Client: The target is a bacterial transcriptional regulator.

Target sequence: MDDYLKEALEIAKAQAGVRVMKEEEIAAFVHKVAQGIRAVAESEQPVEQNREEMALEGRKSVKERSVTCLECGKNFKVLTKRHLAIHGMSTDNYREKWGLKKGTALVSKALQRERRKKMNDMKLWERRRKPNTD

Starting binder: QSEAETIIGQIKLFLSLLELIKEAREKLEKRYKRYSKRIKNHPNDPEIQEFYKKKIKKVEENMKLLKELKKIIKEFIKGKEKELKELQ

Computed backbone of the complex, before any changes:
């Protein structure tokens, strides 16, 4: 599929050897070569046009001590709804664009673990406060 | 003359290809810079390194092909300019 530019180059090389093209042949040649050039330029935003690439960047953006906003490159501990709104995006739109699962926490991994630990400590504290009525 | 006008039109068609090549190279340069920045910003991540290095290799290959194509199109233009001068 990515051979259009190679094909265009081979056609151009073949025509260079002949040196004589009729008017109809020139127009067809230019059209075919333009197609090959445009195929290379078709991926103007490779991150947006390559689903695999965007999903990879999405997974890697949530790091141990930070989360990177892939729209601007800034690092945060929490990538907030307010920040994404500056880019015209909801958190759901951002997750979808970057191949993240729905509901993915947009916070650093360290902060995620810290929040989970705090929640579990509160549950353990609550159980210790409840007397055994039996 | 009609013949001269035909040759001028053909030169313009080839020049339009040079403009398309210029635009494609500019887009490839932007990709190169973006991929290079991803590699630079993740020096200890082999998955990111390998992924973007493969993408850079493809960009470099396409840049080389566009450069070769540009040379050939420039030779076609030179040939048409010579034909035009021989009519005048």
């Amino acid at each position: 599929m990515d051979d259009y530019l190679k094909e265009a180059l081979e056609i151009a090389k073949a025509q260079a050897g002949v040196r004589v093209m009729k008017e109809e042949e020139i127009a067809a040649f230019v059209h075919k070569v333009a197609q090959g050039i445009r195929a290379v330029a078709e991926s103007e935003q490779p991150v947006e046009q390559n689903r695999e690439e965007m999903a990879l960047e999405g997974r890697k953006s949530v790091k141990e001590r930070s989360v990177t906003c892939l729209e601007c490159g800034k690092n945060f501990k929490v990538l907030t709804k307010r920040h994404l709104a500056i880019h015209g995006m909801s958190t759901d739109n951002y997750r979808e664009k970057w191949g993240l699962k729905k509901g993915t926490a947009l916070v650093s991994k360290a902060l995620q673990r810290e929040r989970r630990k705090k929640m579990n400590d509160m549950k353990l504290w609550e159980r210790r406060r409840k007397p055994n009525t039996d | 003359q009609s013949e001269a006008e035909t040759i001028i039109g053909q030169i313009k068609l080839f020049l339009s290809l040079l403009e398309l090549i210029k635009e494609a190279r500019e887009k490839l340069e932007k990709r190169y810079k973006r991929y290079s920045k991803r590699i630079k910003n993740h020096p200890n991540d082999p998955e990111i390194q390998e992924f973007y290095k493969k993408k850079i290799k493809k960009v470099e290959e396409n840049m080389k092909l566009l450069k070769e194509l540009k040379k050939i199109i420039k030779e076609f233009i030179k040939g048409k300019e010579k034909e035009l001068k021989e009519l005048q």

Consultant: All structures and binding effects here are model predictions, not experimental findings.

Client: Binder F51 rests against target E52, E53 and L56. True or false: F51H weakens predicted binding.

Consultant: False; it barely shifts. H51 hydrogen-bonds to target E53 but leaves E52 and L56, perhaps an even trade. The starting binder remains the parent sequence.

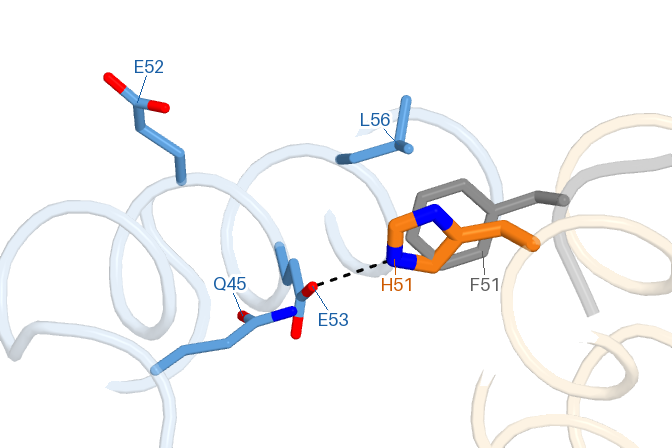
F51H, with the old side chain gray, the new one orange, and target Q45, E52, E53 and L56 blue. Dashes in these pictures mark polar contacts in a single prediction; the text counts only contacts that most of the models share.

Client: Binder E68 touches target L9. Does E68D make a better predicted binder?

Consultant: No, it's no different. D68 still reaches target L9, so the extra length seems unnecessary. The swap isn't kept.

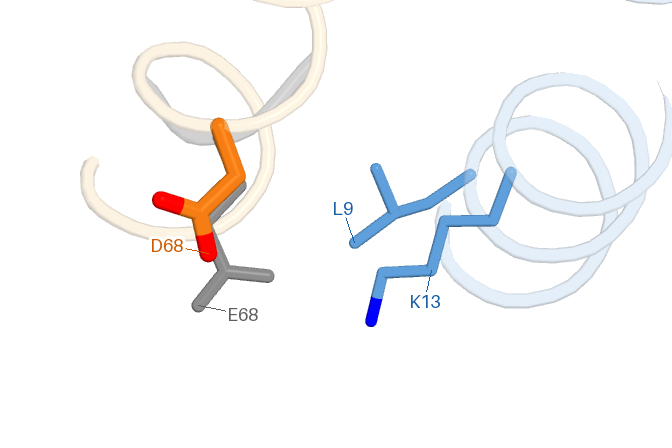
E68D beside target L9 and K13.

Client: Binder L20 lies against target A34, I37 and R38. With L20Q, does the modelled hold change?

Consultant: Not really, so L20 stays. Q20 keeps only target I37, which suggests the other contacts are dispensable.

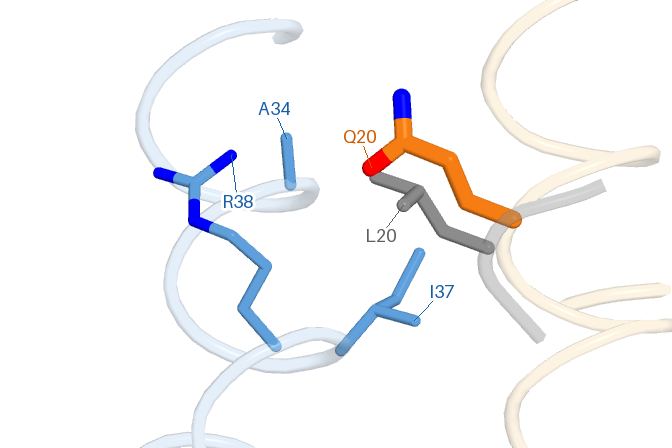
L20Q with target A34, I37 and R38.

Client: Binder N41, ending the first helix, has no steady target contact. True or false: N41I weakens predicted binding.

Consultant: False, it strengthens it. I41 meets target G73, binder R38 gains the target's L70 backbone and W98, and binder H42 hydrogen-bonds to target E57. A nonpolar side chain may seat this end of the helix better. N41I joins the parent sequence.

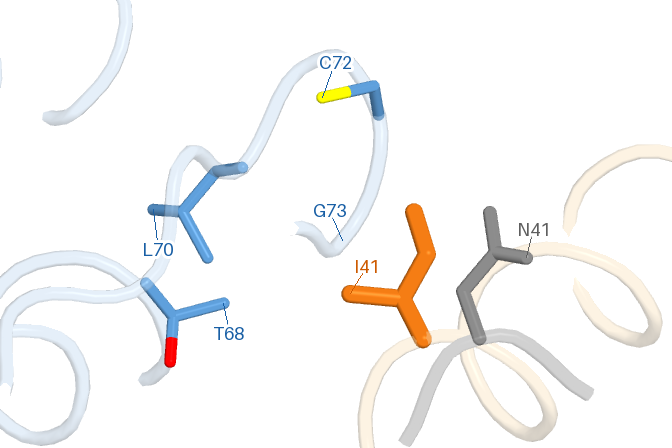
N41I near target T68, L70, C72 and G73, with the old binder laid onto the new pose.

Client: Binder R38 now forms a salt bridge with target E57, hydrogen-bonds to the L70 backbone and leans on W98. Does R38Q make a better predicted binder?

Consultant: No, a worse one. Q38 only grazes target E57, and binder I41 loses target G73. Glutamine probably lacks the charge and reach this site needs.

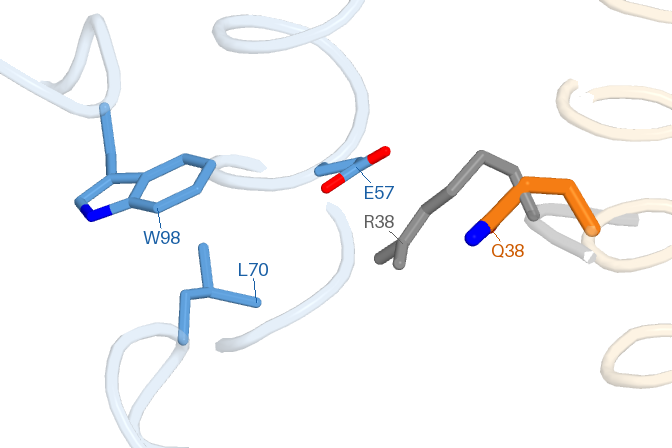
R38Q with target E57, L70 and W98.

Client: Binder L13 touches target V30, L20 touches A34 and I37, and L69 touches L9, V33 and I37. With L13V, L20F and L69W, does the modelled hold change?

Consultant: Yes, it loosens. V13 and F20 keep the same partners. W69 spreads over target L5, A8, L9, A12, F29 and V33, but binder F14, N62 and L66 lose contacts. The added bulk may pry neighbors away, though no swap is isolated.

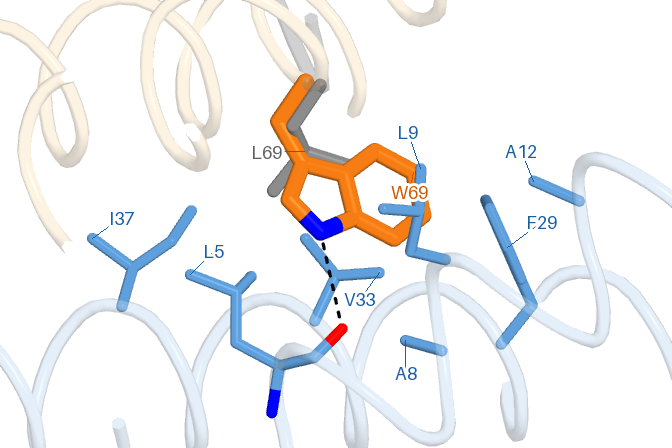
L69W among target L5, A8, L9, A12, F29, V33 and I37.

Client: Binder I41 meets target G73, F51 meets E53 and L56, and L69 meets L9, V33 and I37. True or false: I41T, F51S and L69F together weaken predicted binding.

Consultant: True, and by a lot. F69 finds additional nonpolar partners, but T41 has no steady contact, S51 only brushes target E52, and binder R38 loses target L70 and W98. Undoing the gains around binder position 41 plausibly contributes.

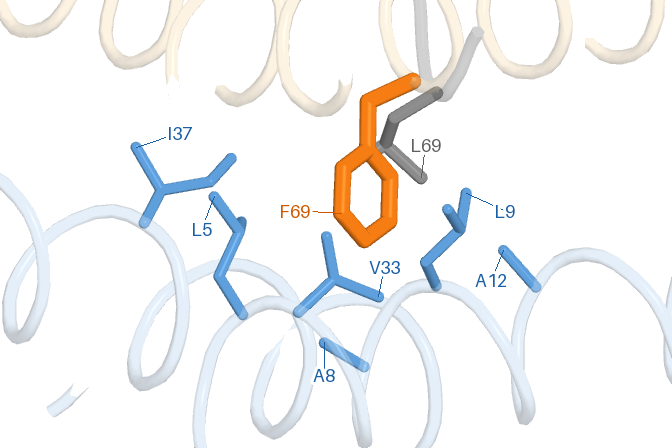
L69F among target L5, A8, L9, A12, V33 and I37.

Client: Binder L13 contacts target V30, R38 contacts E57, L70 and W98, and L65 contacts L5 and K6. Do L13M, R38K and L65F make a better predicted binder?

Consultant: No, a worse one. M13 keeps target V30 and F65 adds L9, but K38 retains only the salt bridge to E57. Charge alone may not replace arginine's flat, hydrogen-bonding tip, although the other swaps could matter too.

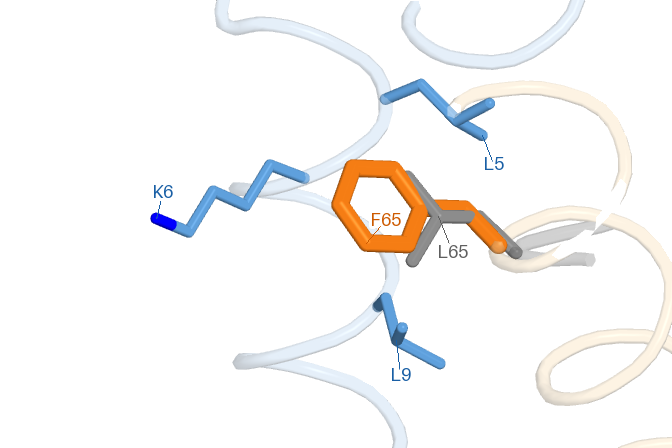
L65F beside target L5, K6 and L9.

Client: Binder I48 sits against target L56, E57 and K60, Y52 touches E53 and hydrogen-bonds to E57, and K80 grazes I26. With I48L, Y52A and K80R, does the modelled hold change?

Consultant: Yes, it slackens. L48 hardly reaches target L56, A52 and R80 have no steady partners, and binder R38 loses its bond to target L70. The losses at 48 and 52 seem the likeliest cause.

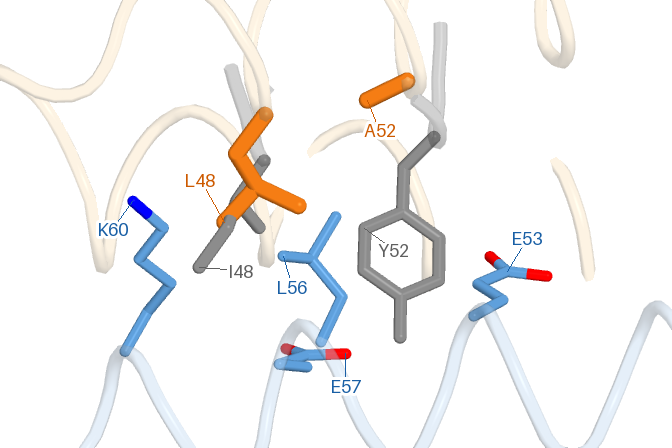
I48L and Y52A with target E53, L56, E57 and K60.

Client: Binder I21 touches target I37, binder K37 has no steady contact, and binder L65 touches target L5 and K6. True or false: I21F, K37E and L65A together weaken predicted binding.

Consultant: False, they strengthen it. F21 stays on target I37, E37 remains free, and A65 meets target M1 and L5. Binder E61 and N62 gain hydrogen bonds to the backbones of target M1 and D2. Small alanine may let the target's N-terminus approach, but the credit can't be divided. All three swaps join the parent sequence.

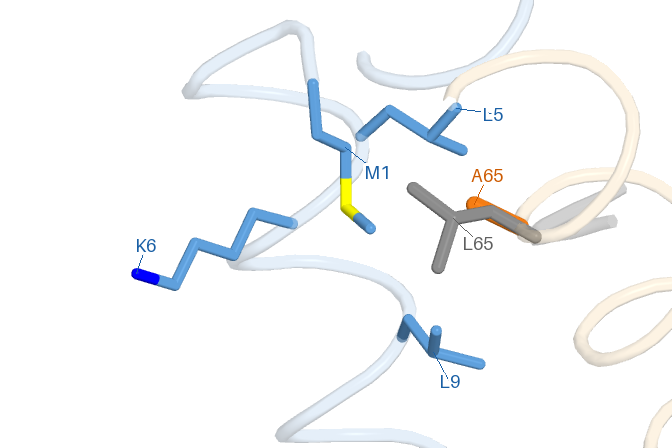
L65A with target M1, L5, K6 and L9.

Client: Binder L69 now nestles against target A8, L9 and V33. Does L69M make a better predicted binder?

Consultant: No, it's about equal, and L69 stays. Methionine keeps the same partners, probably because it is similarly sized and nonpolar.

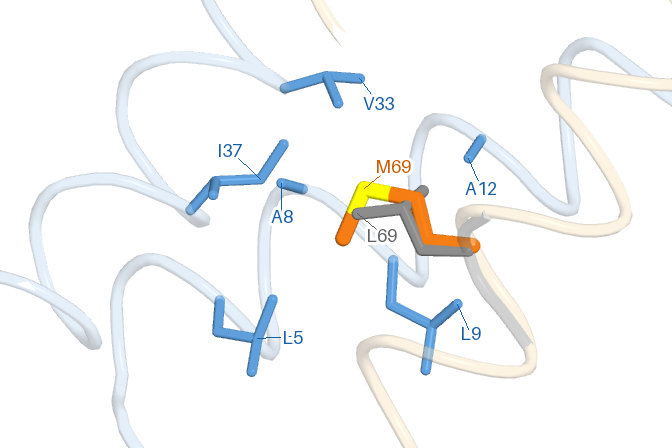
L69M among target L5, A8, L9, A12, V33 and I37.

Client: Binder L20 covers target A34, I37 and R38. With L20E, does the modelled hold change?

Consultant: Yes, the binder loses grip. E20 finds no steady partner, the pose shifts, and binder Q10 and F14 leave target I26. Since glutamine is tolerated in the earlier variant, the likely problem is a charge on this largely nonpolar patch.

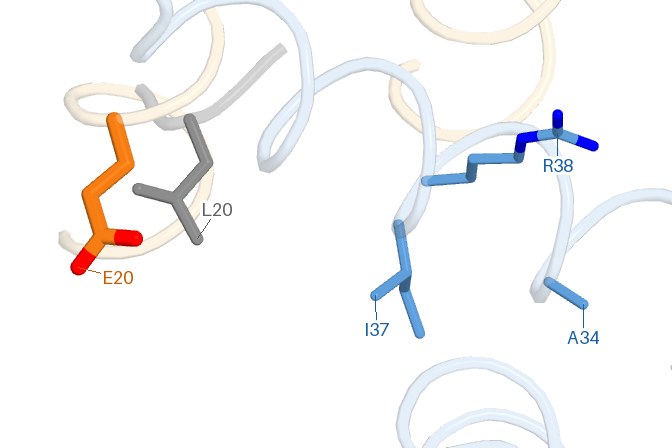
L20E with target A34, I37 and R38.

Client: Binder A24 skims target I37 and A41, Y52 engages E53 and E57, and L69 touches A8, L9 and V33. True or false: A24K, Y52K and L69W together weaken predicted binding.

Consultant: True, greatly. K24 forms a salt bridge with target E44, and K52 with E53 and E57, but the pose shifts and W69 lands on target F29, V33 and G36. The new charge pairs apparently can't offset the disturbed fit.

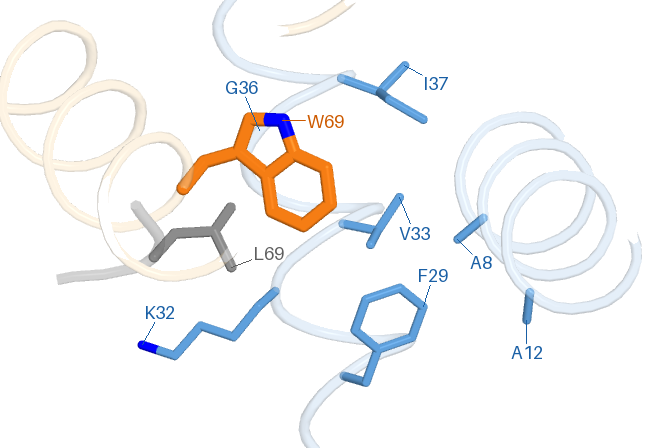
L69W with target A8, A12, F29, K32, V33, G36 and I37.

Client: Binder L20 meets target A34, I37 and R38, I48 meets L56, E57 and K60, and I73 meets F29 and V33. Do L20Y, I48D and I73W make a better predicted binder?

Consultant: No, a far worse one. It docks differently, with Y20 on target V40, D48 paired with K60, and W73 on I11. The large rings may not fit the original arrangement, and aspartate gives up nonpolar surface.

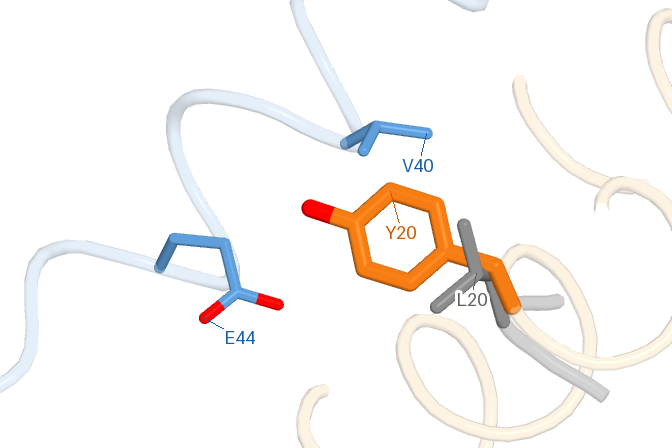
L20Y near target V40 and E44, with the old binder laid onto the new pose.

Client: Binder F14 lies on target I26, F29 and V30, R38 engages E57, L70 and W98, and E61 bonds to the M1 backbone. With F14M, R38D and E61L, does the modelled hold change?

Consultant: Yes, it drops sharply. The binder takes another pose, and none of the new residues makes steady contact. Repulsion between D38 and target E57 could contribute, as could losing the binder's F14 ring.

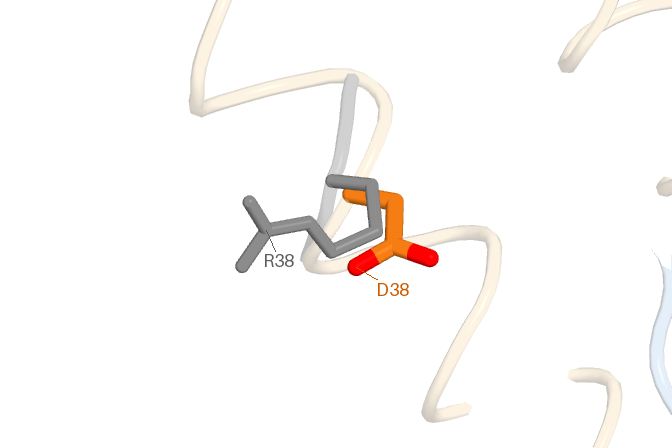
R38D, with the old binder laid onto the new pose and no target residue close enough to draw.

Client: Binder L20 touches target A34, I37 and R38, A24 skims I37 and A41, and L66 touches L5 and I37. True or false: L20R, A24Y and L66V together weaken predicted binding.

Consultant: True. Y24 makes broad contact and hydrogen-bonds to target E44, but R20 sits near the target's positive R38, V66 scarcely reaches target L5, and binder R31 loses its backbone bonds to target V40 and A41. Repulsion and crowding may both be involved.

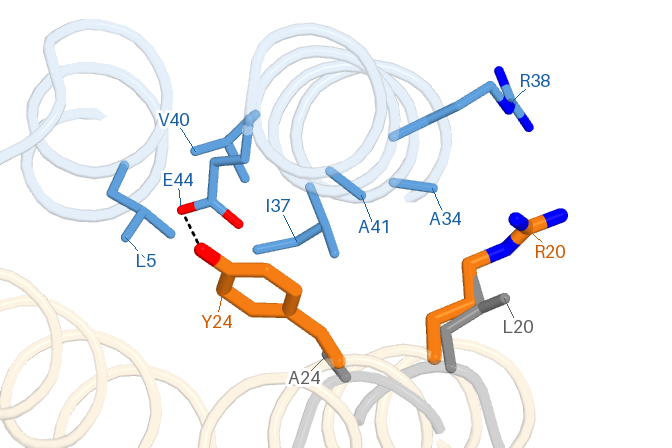
A24Y and L20R with target L5, A34, I37, R38, V40, A41 and E44.

Client: Binder L69 rests on target A8, L9 and V33. Does L69A make a better predicted binder?

Consultant: No, it's much the same, and L69 stays. The pose shifts, leaving A69 brushing target K32, V33 and G36. Binder Q10 and F14 lose contacts while binder F21 and A24 gain target V40, which may compensate.

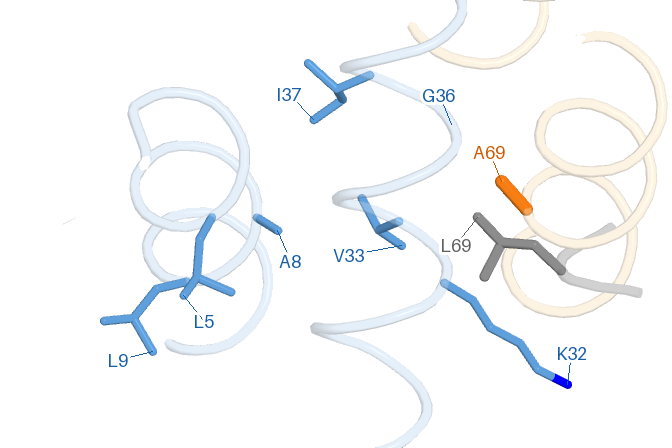
L69A with target L5, A8, L9, K32, V33, G36 and I37.

Client: Binder K55 pairs with target E53, L66 touches L5 and I37, and F76 covers Q15, A16, M21 and F29. With K55I, L66F and F76D, does the modelled hold change?

Consultant: Yes, it weakens. F66 adds target V40, but I55 loses the salt bridge and D76 has only a hydrogen bond to target Q15. Binder R31 and R34 lose polar contacts too. Uncovering the nonpolar patch and losing charge pairs probably both cost something.

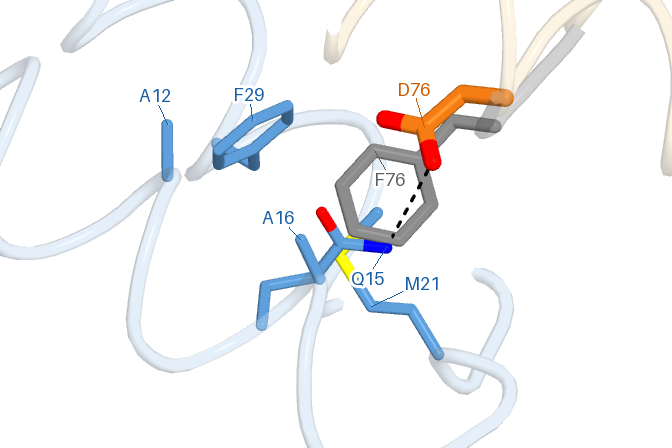
F76D with target A12, Q15, A16, M21 and F29.

Client: Which variant comes out best overall?

Consultant: The one carrying I21F, K37E, N41I and L65A. It is predicted to bind far better than the start, with a confidently modelled interface.

Its sequence: QSEAETIIGQIKLFLSLLELFKEAREKLEKRYKRYSERIKIHPNDPEIQEFYKKKIKKVEENMKALKELKKIIKEFIKGKEKELKELQ

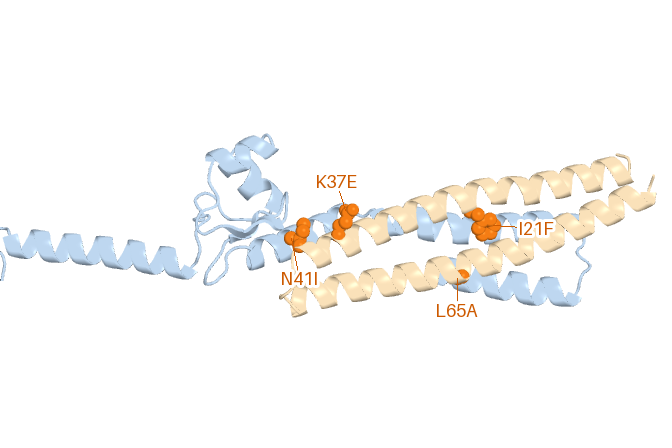
The final complex, with the target pale blue, the binder pale orange and side chains that differ from the start as orange spheres.

Client: What does this target want from a binder?

Consultant: The predictions favor a nonpolar face, with binder L13, F14, L17 and F21 along the target helix from I26 to I37, and binder L66, I72, I73 and F76 adding cover from the second helix. Most of these are never swapped alone, so their roles are inferred from contacts. Binder position 20 does best with leucine or uncharged glutamine, and 69 accepts leucine, methionine or alanine. Alanine at 65 looks favorable, at least alongside F21 and E37.

Around target E53 and E57, the predictions favor positive and hydrogen-bonding partners such as binder R38, Y52 and K55, with nonpolar I48 alongside. The clearest single-swap evidence supports arginine at binder position 38 and isoleucine at 41, facing target G73.

They disfavor replacing that arginine or putting a charge at binder position 20. Judging only from combined swaps, they also disfavor aromatic rings at 20 or 69, and stripping the rings from 14, 52 or 76. Extra contacts at one position seem to help little when they cost contacts elsewhere.